Designing a minibinder against shikimate kinase

The target is shikimate kinase from Flavobacterium psychrophilum.

Target sequence: MKKIVLVGYMASGKTEIGKLLSKKVNLPFLDIDYLIEESLSKTVNEIFEEKGEVFFRKKEHEVFKNKINSKQSFILSLGGGTPCYAENHLFLQKDDVISIYLKGSVATLVDRLKMNKDKRPLLKNLANDELAEFVAKHLFDRNFYYSHCKYTIIIDDKSPFDIVEEIHKILF

Starting binder sequence: MEFEFEKDFKKLMKKSKKILKEGPEEAGPLTEEEFKKFVLVYAYFLKLGADRGADEFLDLLDKAEEQ

Computed backbone of the complex, before any changes:
Amino acid sequence: MKKIVLVGYMASGKTEIGKLLSKKVNLPFLDIDYLIEESLSKTVNEIFEEKGEVFFRKKEHEVFKNKINSKQSFILSLGGGTPCYAENHLFLQKDDVISIYLKGSVATLVDRLKMNKDKRPLLKNLANDELAEFVAKHLFDRNFYYSHCKYTIIIDDKSPFDIVEEIHKILF
Amino acid sequence: MEFEFEKDFKKLMKKSKKILKEGPEEAGPLTEEEFKKFVLVYAYFLKLGADRGADEFLDLLDKAEEQ
């Protein structure tokens, strides 16, 4: 039984890596935000709009706890904030959980967010210096929580296939 | 410019949905102030780490802008 949990800031590649790993090890890939949406039959935006942030975080904790305590094998991608609320970071240390922090430098994450920004015209005017400052501050605040992962993989200057291979070596 | 995430997020959601349903001529197109608040709401989602919320919000507003 393998419970693989992927942790990282937005644009760290959790979804892409999770999907590639899923094919390689034949385990289902799950995203916590999708699990939350499924449980409520509402999108994340609808949940925030109708119920607010506190409700979302309570539901996030319930869904995460229930999944971790199940007798299922999976690859689960967390939201960037999931570990930071409701002591969810403690689940990363459970004996049957293989928690992996996909750690990117500020520069790597900014570059990836910048590429998404260039594809979205409404974000084009957001200054790159402001984005770097946001990312650095958020990572500083989140470091405590992300560091509860059992394993850390540096994503800088690596292909998704290299990263998946590193994860595979941890698993086997 | 004043920014309150809960208030401004809800207003932008409502406005965007109205544009998509009725078109910009009926609903009024997004204003310059609304575009600026859009960026602030997105930045706030990044702060929260509600990754899917950030992506869905951008998709909604991009669609409304393309009308």
């Amino acid at each position: 039984m393998k419970k693989i949990v992927l942790v990282g800031y937005m644009a760290s590649g959790k979804t892409e890596i999770g999907k590639l790993l899923s094919k390689k090890v034949n385990l289902p890939f799950l995203d916590i935000d999708y699990l939350i949406e499924e449980s409520l039959s509402k999108t994340v935006n609808e949940i925030f709009e109708e119920k607010g942030e506190v409700f979302f975080r309570k539901k996030e904790h319930e869904v995460f706890k229930n999944k971790i305590n199940s007798k299922q094998s999976f690859i689960l991608s967390l939201g960037g904030g999931t570990p930071c609320y409701a002591e969810n970071h403690l689940f990363l240390q459970k004996d049957d959980v293989i928690s992996i922090y996909l750690k990117g430098s500020v520069a790597t994450l900014v570059d990836r967010l910048k590429m998404n920004k260039d594809k979205r015209p409404l974000l084009k005017n957001l200054a790159n210096d402001e984005l770097a400052e946001f990312v650095a501050k958020h990572l500083f605040d989140r470091n405590f929580y992300y560091s509860h992962c059992k394993y850390t993989i540096i994503i800088d200057d690596k292909s998704p296939f290299d990263i998946v291979e590193e994860i595979h070596k941890i698993l086997f | 410019m004043e920014f309150e995430f809960e208030k401004d997020f809800k207003k932008l959601m409502k406005k965007s949905k109205k544009i998509l349903k009725e078109g910009p001529e009926e609903a009024g197109p997004l204003t310059e102030e609304e575009f600026k608040k859009f960026v602030l709401v997105y930045a706030y989602f990044l702060k929260l780490g509600a990754d899917r919320g950030a992506d869905e919000f951008l998709d909604l507003l991009d669609k409304a802008e393309e009308q």

All structures and binding effects described here are computed, not measured.

1. What does Asp55→Glu + Glu65→Leu do in the starting binder's third helix? Result: The variant is predicted to bind much more tightly and becomes the template, the design on which further steps build. Asp55 only grazes target Met10, whereas the longer Glu rests against it. Leu65 lies on target Pro121, where Glu65 lay on neighbouring Leu122, and binder Val39 and Leu58 gain contact with that leucine. Better coverage of nonpolar surface may explain the gain, though neither substitution is tested alone.

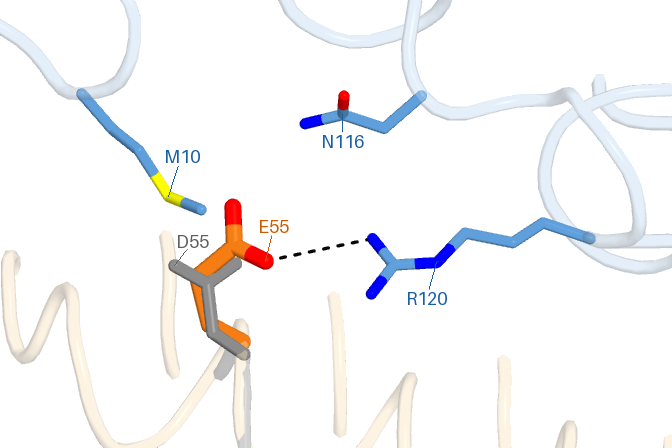
Asp55→Glu, with the old side chain gray, the new one orange, and target Met10, Asn116 and Arg120 blue. Throughout, dashed lines are the polar contacts of just the one model drawn; only those that persist from model to model count as bonds in the text.

2. How does the template respond to Leu48→Tyr + Arg52→Ile? Result: The pair is predicted to impair binding severely and is dropped. No reliable placement of the binder emerges. In the template, Leu48 fits against target Phe48 and Glu53, while Arg52 forms a salt bridge with target Glu37. Tyrosine may crowd the first site, and isoleucine cannot supply the charge for the second.

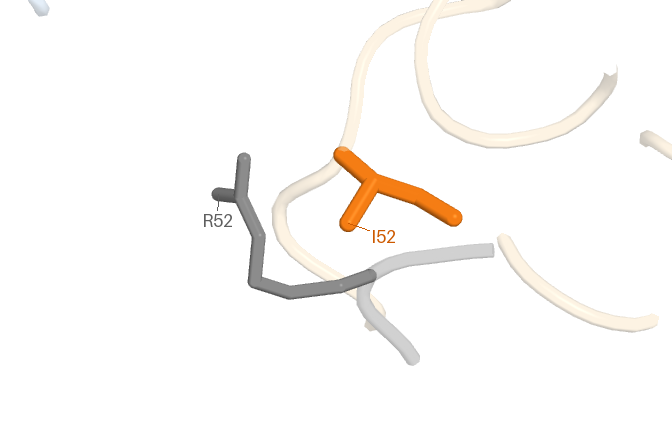
Arg52→Ile, with the old binder overlaid on the new pose.

3. What about Phe35→Ile + Lys47→Asp, both in the second helix? Result: This is expected to be a much weaker binder, so the template stays. Ile35 still touches target Leu122 but gives up Pro121. Asp47 keeps the backbone hydrogen bond to target Arg142 and adds a hydrogen bond to His138. Elsewhere, binder Phe5 leaves target Phe48, while binder Leu46 gains target Phe134. These mixed changes do not readily explain so large a loss.

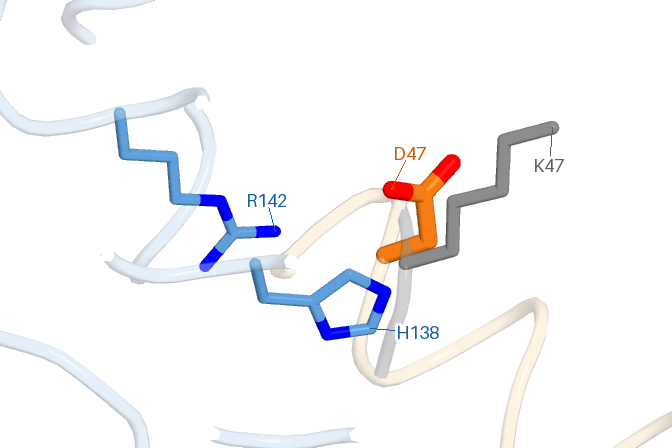
Lys47→Asp beside target His138 and Arg142.

4. What follows from Glu6→Phe + Leu46→Glu, in the first and second helices? Result: The design is predicted to bind far more weakly and is set aside. Its bound arrangement is uncertain. Glu6 only brushes target Gly52, but Leu46 lies against target Met10 and hydrogen-bonds through its backbone to Arg142. Placing a charge against methionine is plausibly costly, although Phe6 may contribute too.

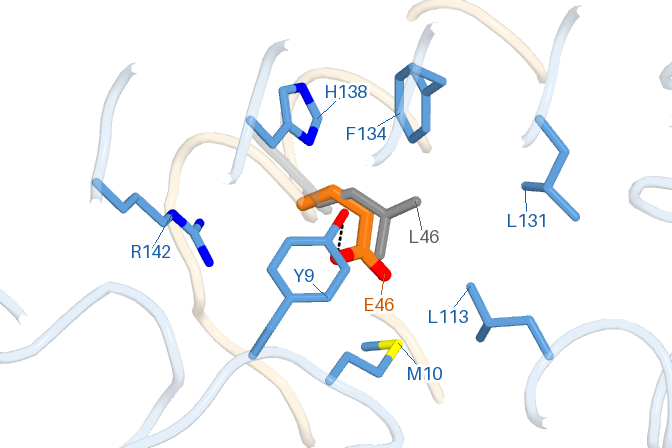
Leu46→Glu among target residues including Met10, Phe134, His138 and Arg142.

5. Where does Tyr42→Phe + Leu58→Met, in the second and third helices, lead? Result: A much weaker binder is expected, and neither substitution is kept. Tyr42 touches target Leu122 and Leu123, whereas Phe retains only Leu123. Met58 stays against target Arg120 and Leu122 and adds a backbone hydrogen bond to Arg120, but loses Leu123. The fit around these two leucines may be sensitive even to conservative changes.

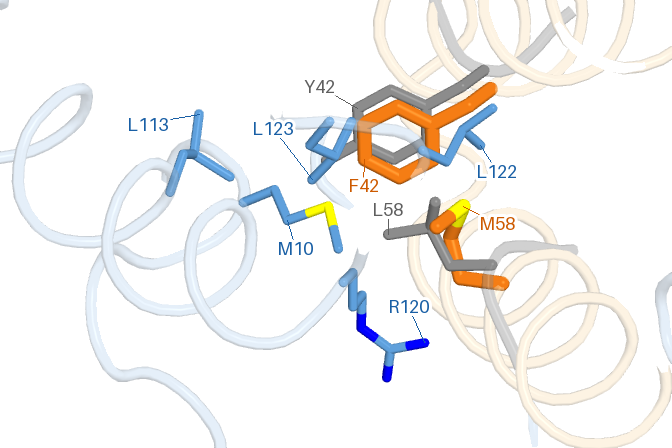
Leu58→Met and Tyr42→Phe with target Met10, Leu113, Arg120, Leu122 and Leu123.

6. What should we expect of Tyr42→Leu + Gly49→His? Result: This step is predicted to impair binding greatly, leaving the template unchanged. The model finds no dependable pose. Gly49, in the loop between the second and third helices, hydrogen-bonds backbone to backbone with target Gly80 and Gly81. Such a close approach probably leaves little room for histidine, and Leu42 also removes the ring that meets target Leu122 and Leu123.

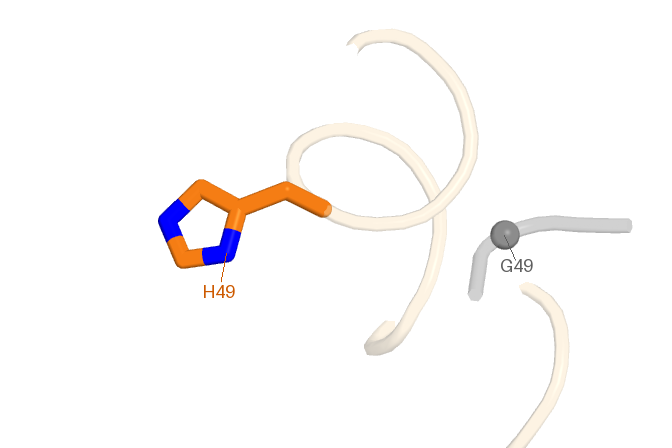
Gly49→His, with the old binder superimposed on the new pose.

7. How does the third helix take Ala54→Asn + Glu56→Ser? Result: The variant is predicted to bind much more weakly and is discarded. Its new contacts cannot be trusted. In the template, Ala54 touches target Met10, and Glu56 hydrogen-bonds to the backbone of target Val44 and Asn45. Serine may be too short to reach that backbone, while asparagine brings polar bulk near the methionine.

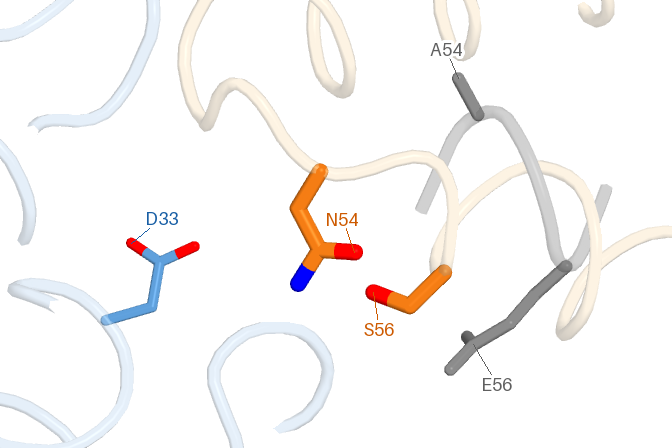
Glu56→Ser and Ala54→Asn with target Asp33, the old binder overlaid on the new pose.

8. What happens with Leu48→Tyr + Asp59→Trp? Result: This is expected to be a far weaker binder and goes no further. No convincing complex is modelled. Tryptophan cannot reproduce the salt bridge from third-helix Asp59 to target Arg120, and tyrosine may fit poorly where leucine meets target Phe48 and Glu53. Tyr48 also appears in step 2, but both times with a partner that could account for the loss.

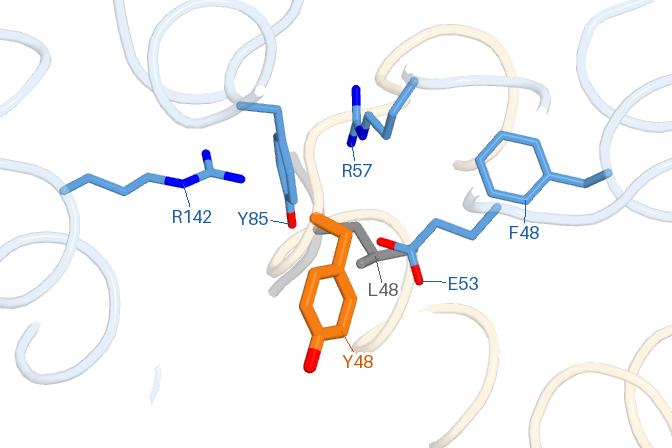
Leu48→Tyr with target Phe48, Glu53, Arg57, Tyr85 and Arg142.

9. And Tyr44→Lys + Arg52→Ile? Result: These substitutions are predicted to impair binding sharply, so the template stands. The binder's position is unresolved. Second-helix Tyr44 hardly reaches target Glu53, whereas third-helix Arg52 lies along target Asp33 and Val44 and pairs with Glu37. Losing the arginine, as in step 2, seems the likelier cause, but it is not isolated.

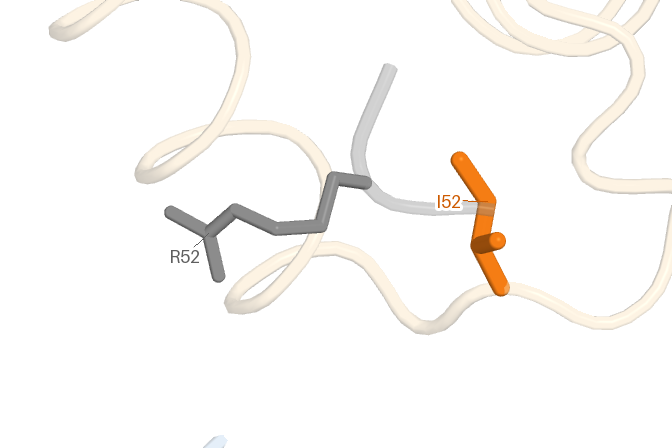
Arg52→Ile, shown with the old binder laid over the new pose.

10. What does the second helix make of Phe38→Ala + Lys47→Asp? Result: The design is predicted to bind more tightly and becomes the template. Phe38 only skims target Leu122, while the smaller Ala settles against it. Asp47 keeps the backbone bond to target Arg142, hydrogen-bonds to His138 and forms a salt bridge with Lys137. An acid plausibly suits this basic patch, yet the same substitution lacks that bridge in step 3, so context appears to matter.

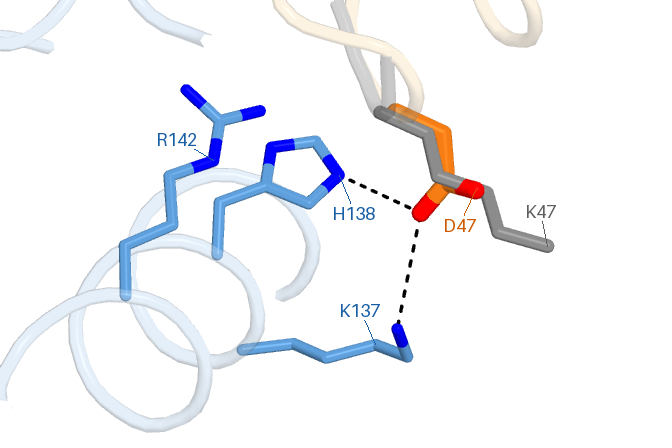
Lys47→Asp with target Lys137, His138 and Arg142.

11. What comes of Asp51→Ile + Gly53→Phe, at the start of the third helix? Result: Binding is predicted to be much weaker, and the pair is rejected. No pose is well supported. Asp51 forms a salt bridge with target Lys14 and a hydrogen bond to the backbone of Gly80, neither of which an isoleucine side chain can make. Binder Gly53 bonds through its backbone to target Asn45, an approach that a ring might obstruct.

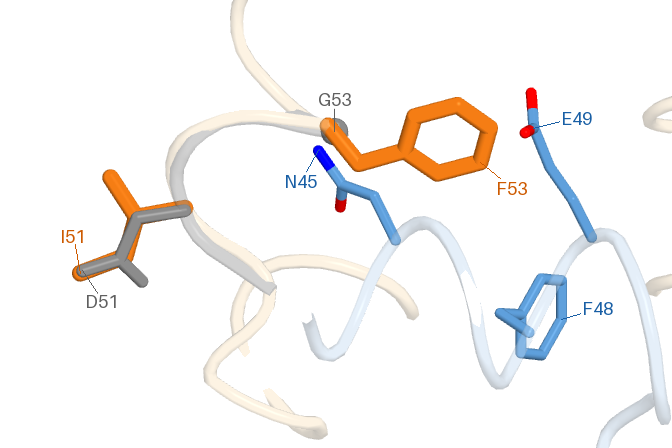
Gly53→Phe and Asp51→Ile with target Asn45, Phe48 and Glu49, the old binder overlaid on the new pose.

12. How does Phe35→Ile + Glu56→Gln fare? Result: It is expected to give a stronger binder, and both substitutions enter the template. Glu56 sits near the like-charged target Glu37. Glutamine hydrogen-bonds to that acid instead, while keeping the bonds to the backbone of target Val44 and Asn45. Binder Arg52 also gains a hydrogen bond to target Tyr34. Since Ile35 touches target Leu122 less than Phe does, relief of repulsion is the more plausible explanation, though unproven. The template now holds both substitutions rejected in step 3, in a different setting.

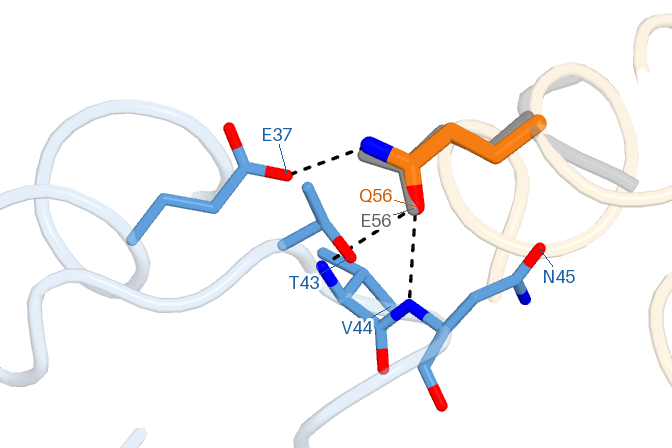
Glu56→Gln with target Glu37, Thr43, Val44 and Asn45.

13. What is the effect of Leu48→Asp + Asp51→Lys? Result: The variant is predicted to bind far more weakly and is not kept. Asp48 gains salt bridges with target Arg57 and Arg142, but abandons target Phe48 and sits near the negative Glu53. Lys51 loses the links to target Lys14, Gly80 and Met10, and scarcely reaches Thr15 and Asp33. The new salt bridges apparently do not repay these losses.

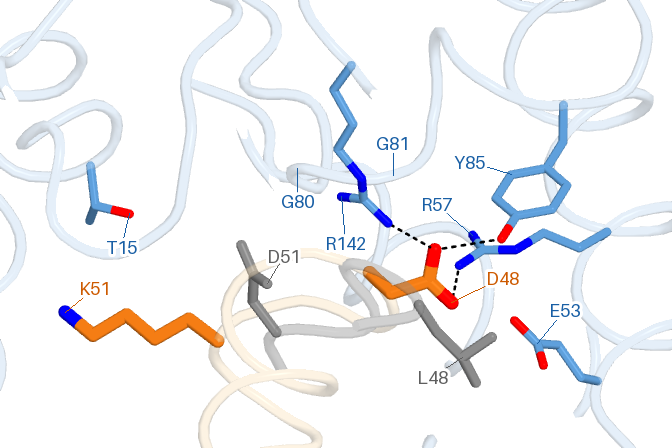
Leu48→Asp and Asp51→Lys with target Thr15, Glu53, Arg57, Gly80, Gly81, Tyr85 and Arg142.

14. What if the pair is Leu48→Asp + Phe57→Ser? Result: It is predicted to impair binding heavily, and the template is retained. Asp48 again pairs with target Arg57 and hydrogen-bonds to Tyr85, while losing target Phe48 and facing Glu53. Third-helix Ser57 hydrogen-bonds to target Asn45, as the backbone of Phe57 does, but binder Phe9 and Met13 lose touch with that residue. Taken with step 13, this suggests that nonpolar fit at binder position 48 matters more than added polar bonds.

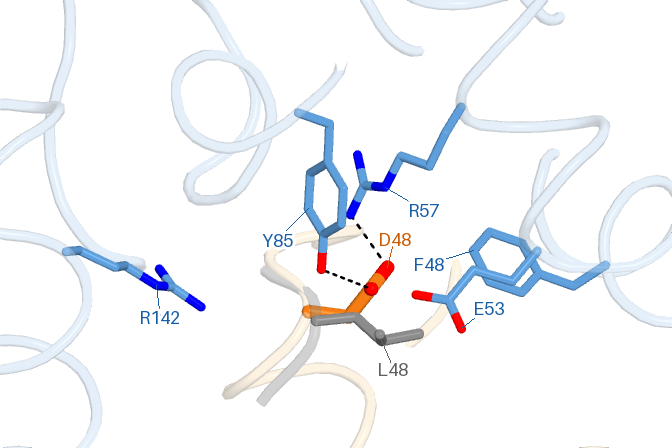
Leu48→Asp with target Phe48, Glu53, Arg57, Tyr85 and Arg142.

15. What does Glu55→Val + Gln56→Lys bring? Result: A much weaker binder is expected, so neither change is adopted. Val55 loses the contact with target Met10 and the salt bridge that Glu55 makes with target Arg120 in this template. Lys56 still touches target Asn45, but forfeits the hydrogen bonds to Glu37 and to the backbone of Val44 and Asn45. Despite its opposite charge, it forms no salt bridge with Glu37.

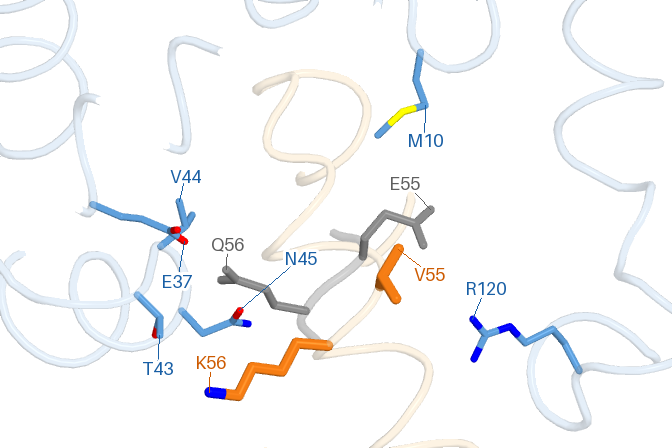
Gln56→Lys and Glu55→Val with target Met10, Glu37, Thr43, Val44, Asn45 and Arg120.

The best design overall is the template from step 12. It carries Phe35→Ile + Phe38→Ala + Lys47→Asp + Asp55→Glu + Glu56→Gln + Glu65→Leu and is predicted to bind much more tightly than the start, with a confidently modelled interface.

Final binder sequence: MEFEFEKDFKKLMKKSKKILKEGPEEAGPLTEEEIKKAVLVYAYFLDLGADRGAEQFLDLLDKALEQ

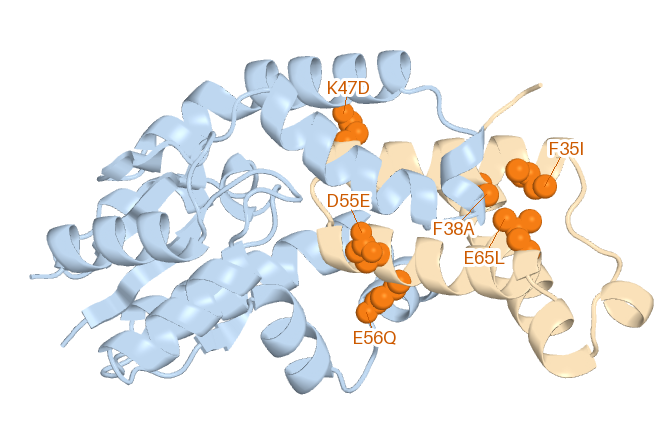
The whole final complex, with the target pale blue, the binder pale orange and side chains that differ from the start as orange spheres.

What, then, does this target want from a binder? Because the substitutions come in pairs, preferences at single positions are inferences. At the centre, the predictions favor leucines at binder positions 46 and 48, against target Met10 and Phe48, and glycines at 49 and 53, where the binder's backbone bonds to the target. Around target Pro121, Leu122 and Leu123, they favor a largely nonpolar binder surface of small Ala38, aromatic Tyr42, Leu58 and Leu65. Binder Phe5, Phe9 and Met13 cover the target's Asn45 to Glu49 stretch, though these are never varied.

The predictions also favor matched charges: binder Asp47 for target Lys137, binder Asp51 for target Lys14, binder Arg52 for target Glu37, and binder Glu55, Asp59 and Asp62 for target Arg120. Binder position 56 does best with neutral glutamine, long enough to reach the target backbone without repelling Glu37. On the same evidence, avoid adding bulk at the binder's interface glycines, putting charge on its central leucine positions, or removing its salt bridges, and reassess any substitution when its neighbours change.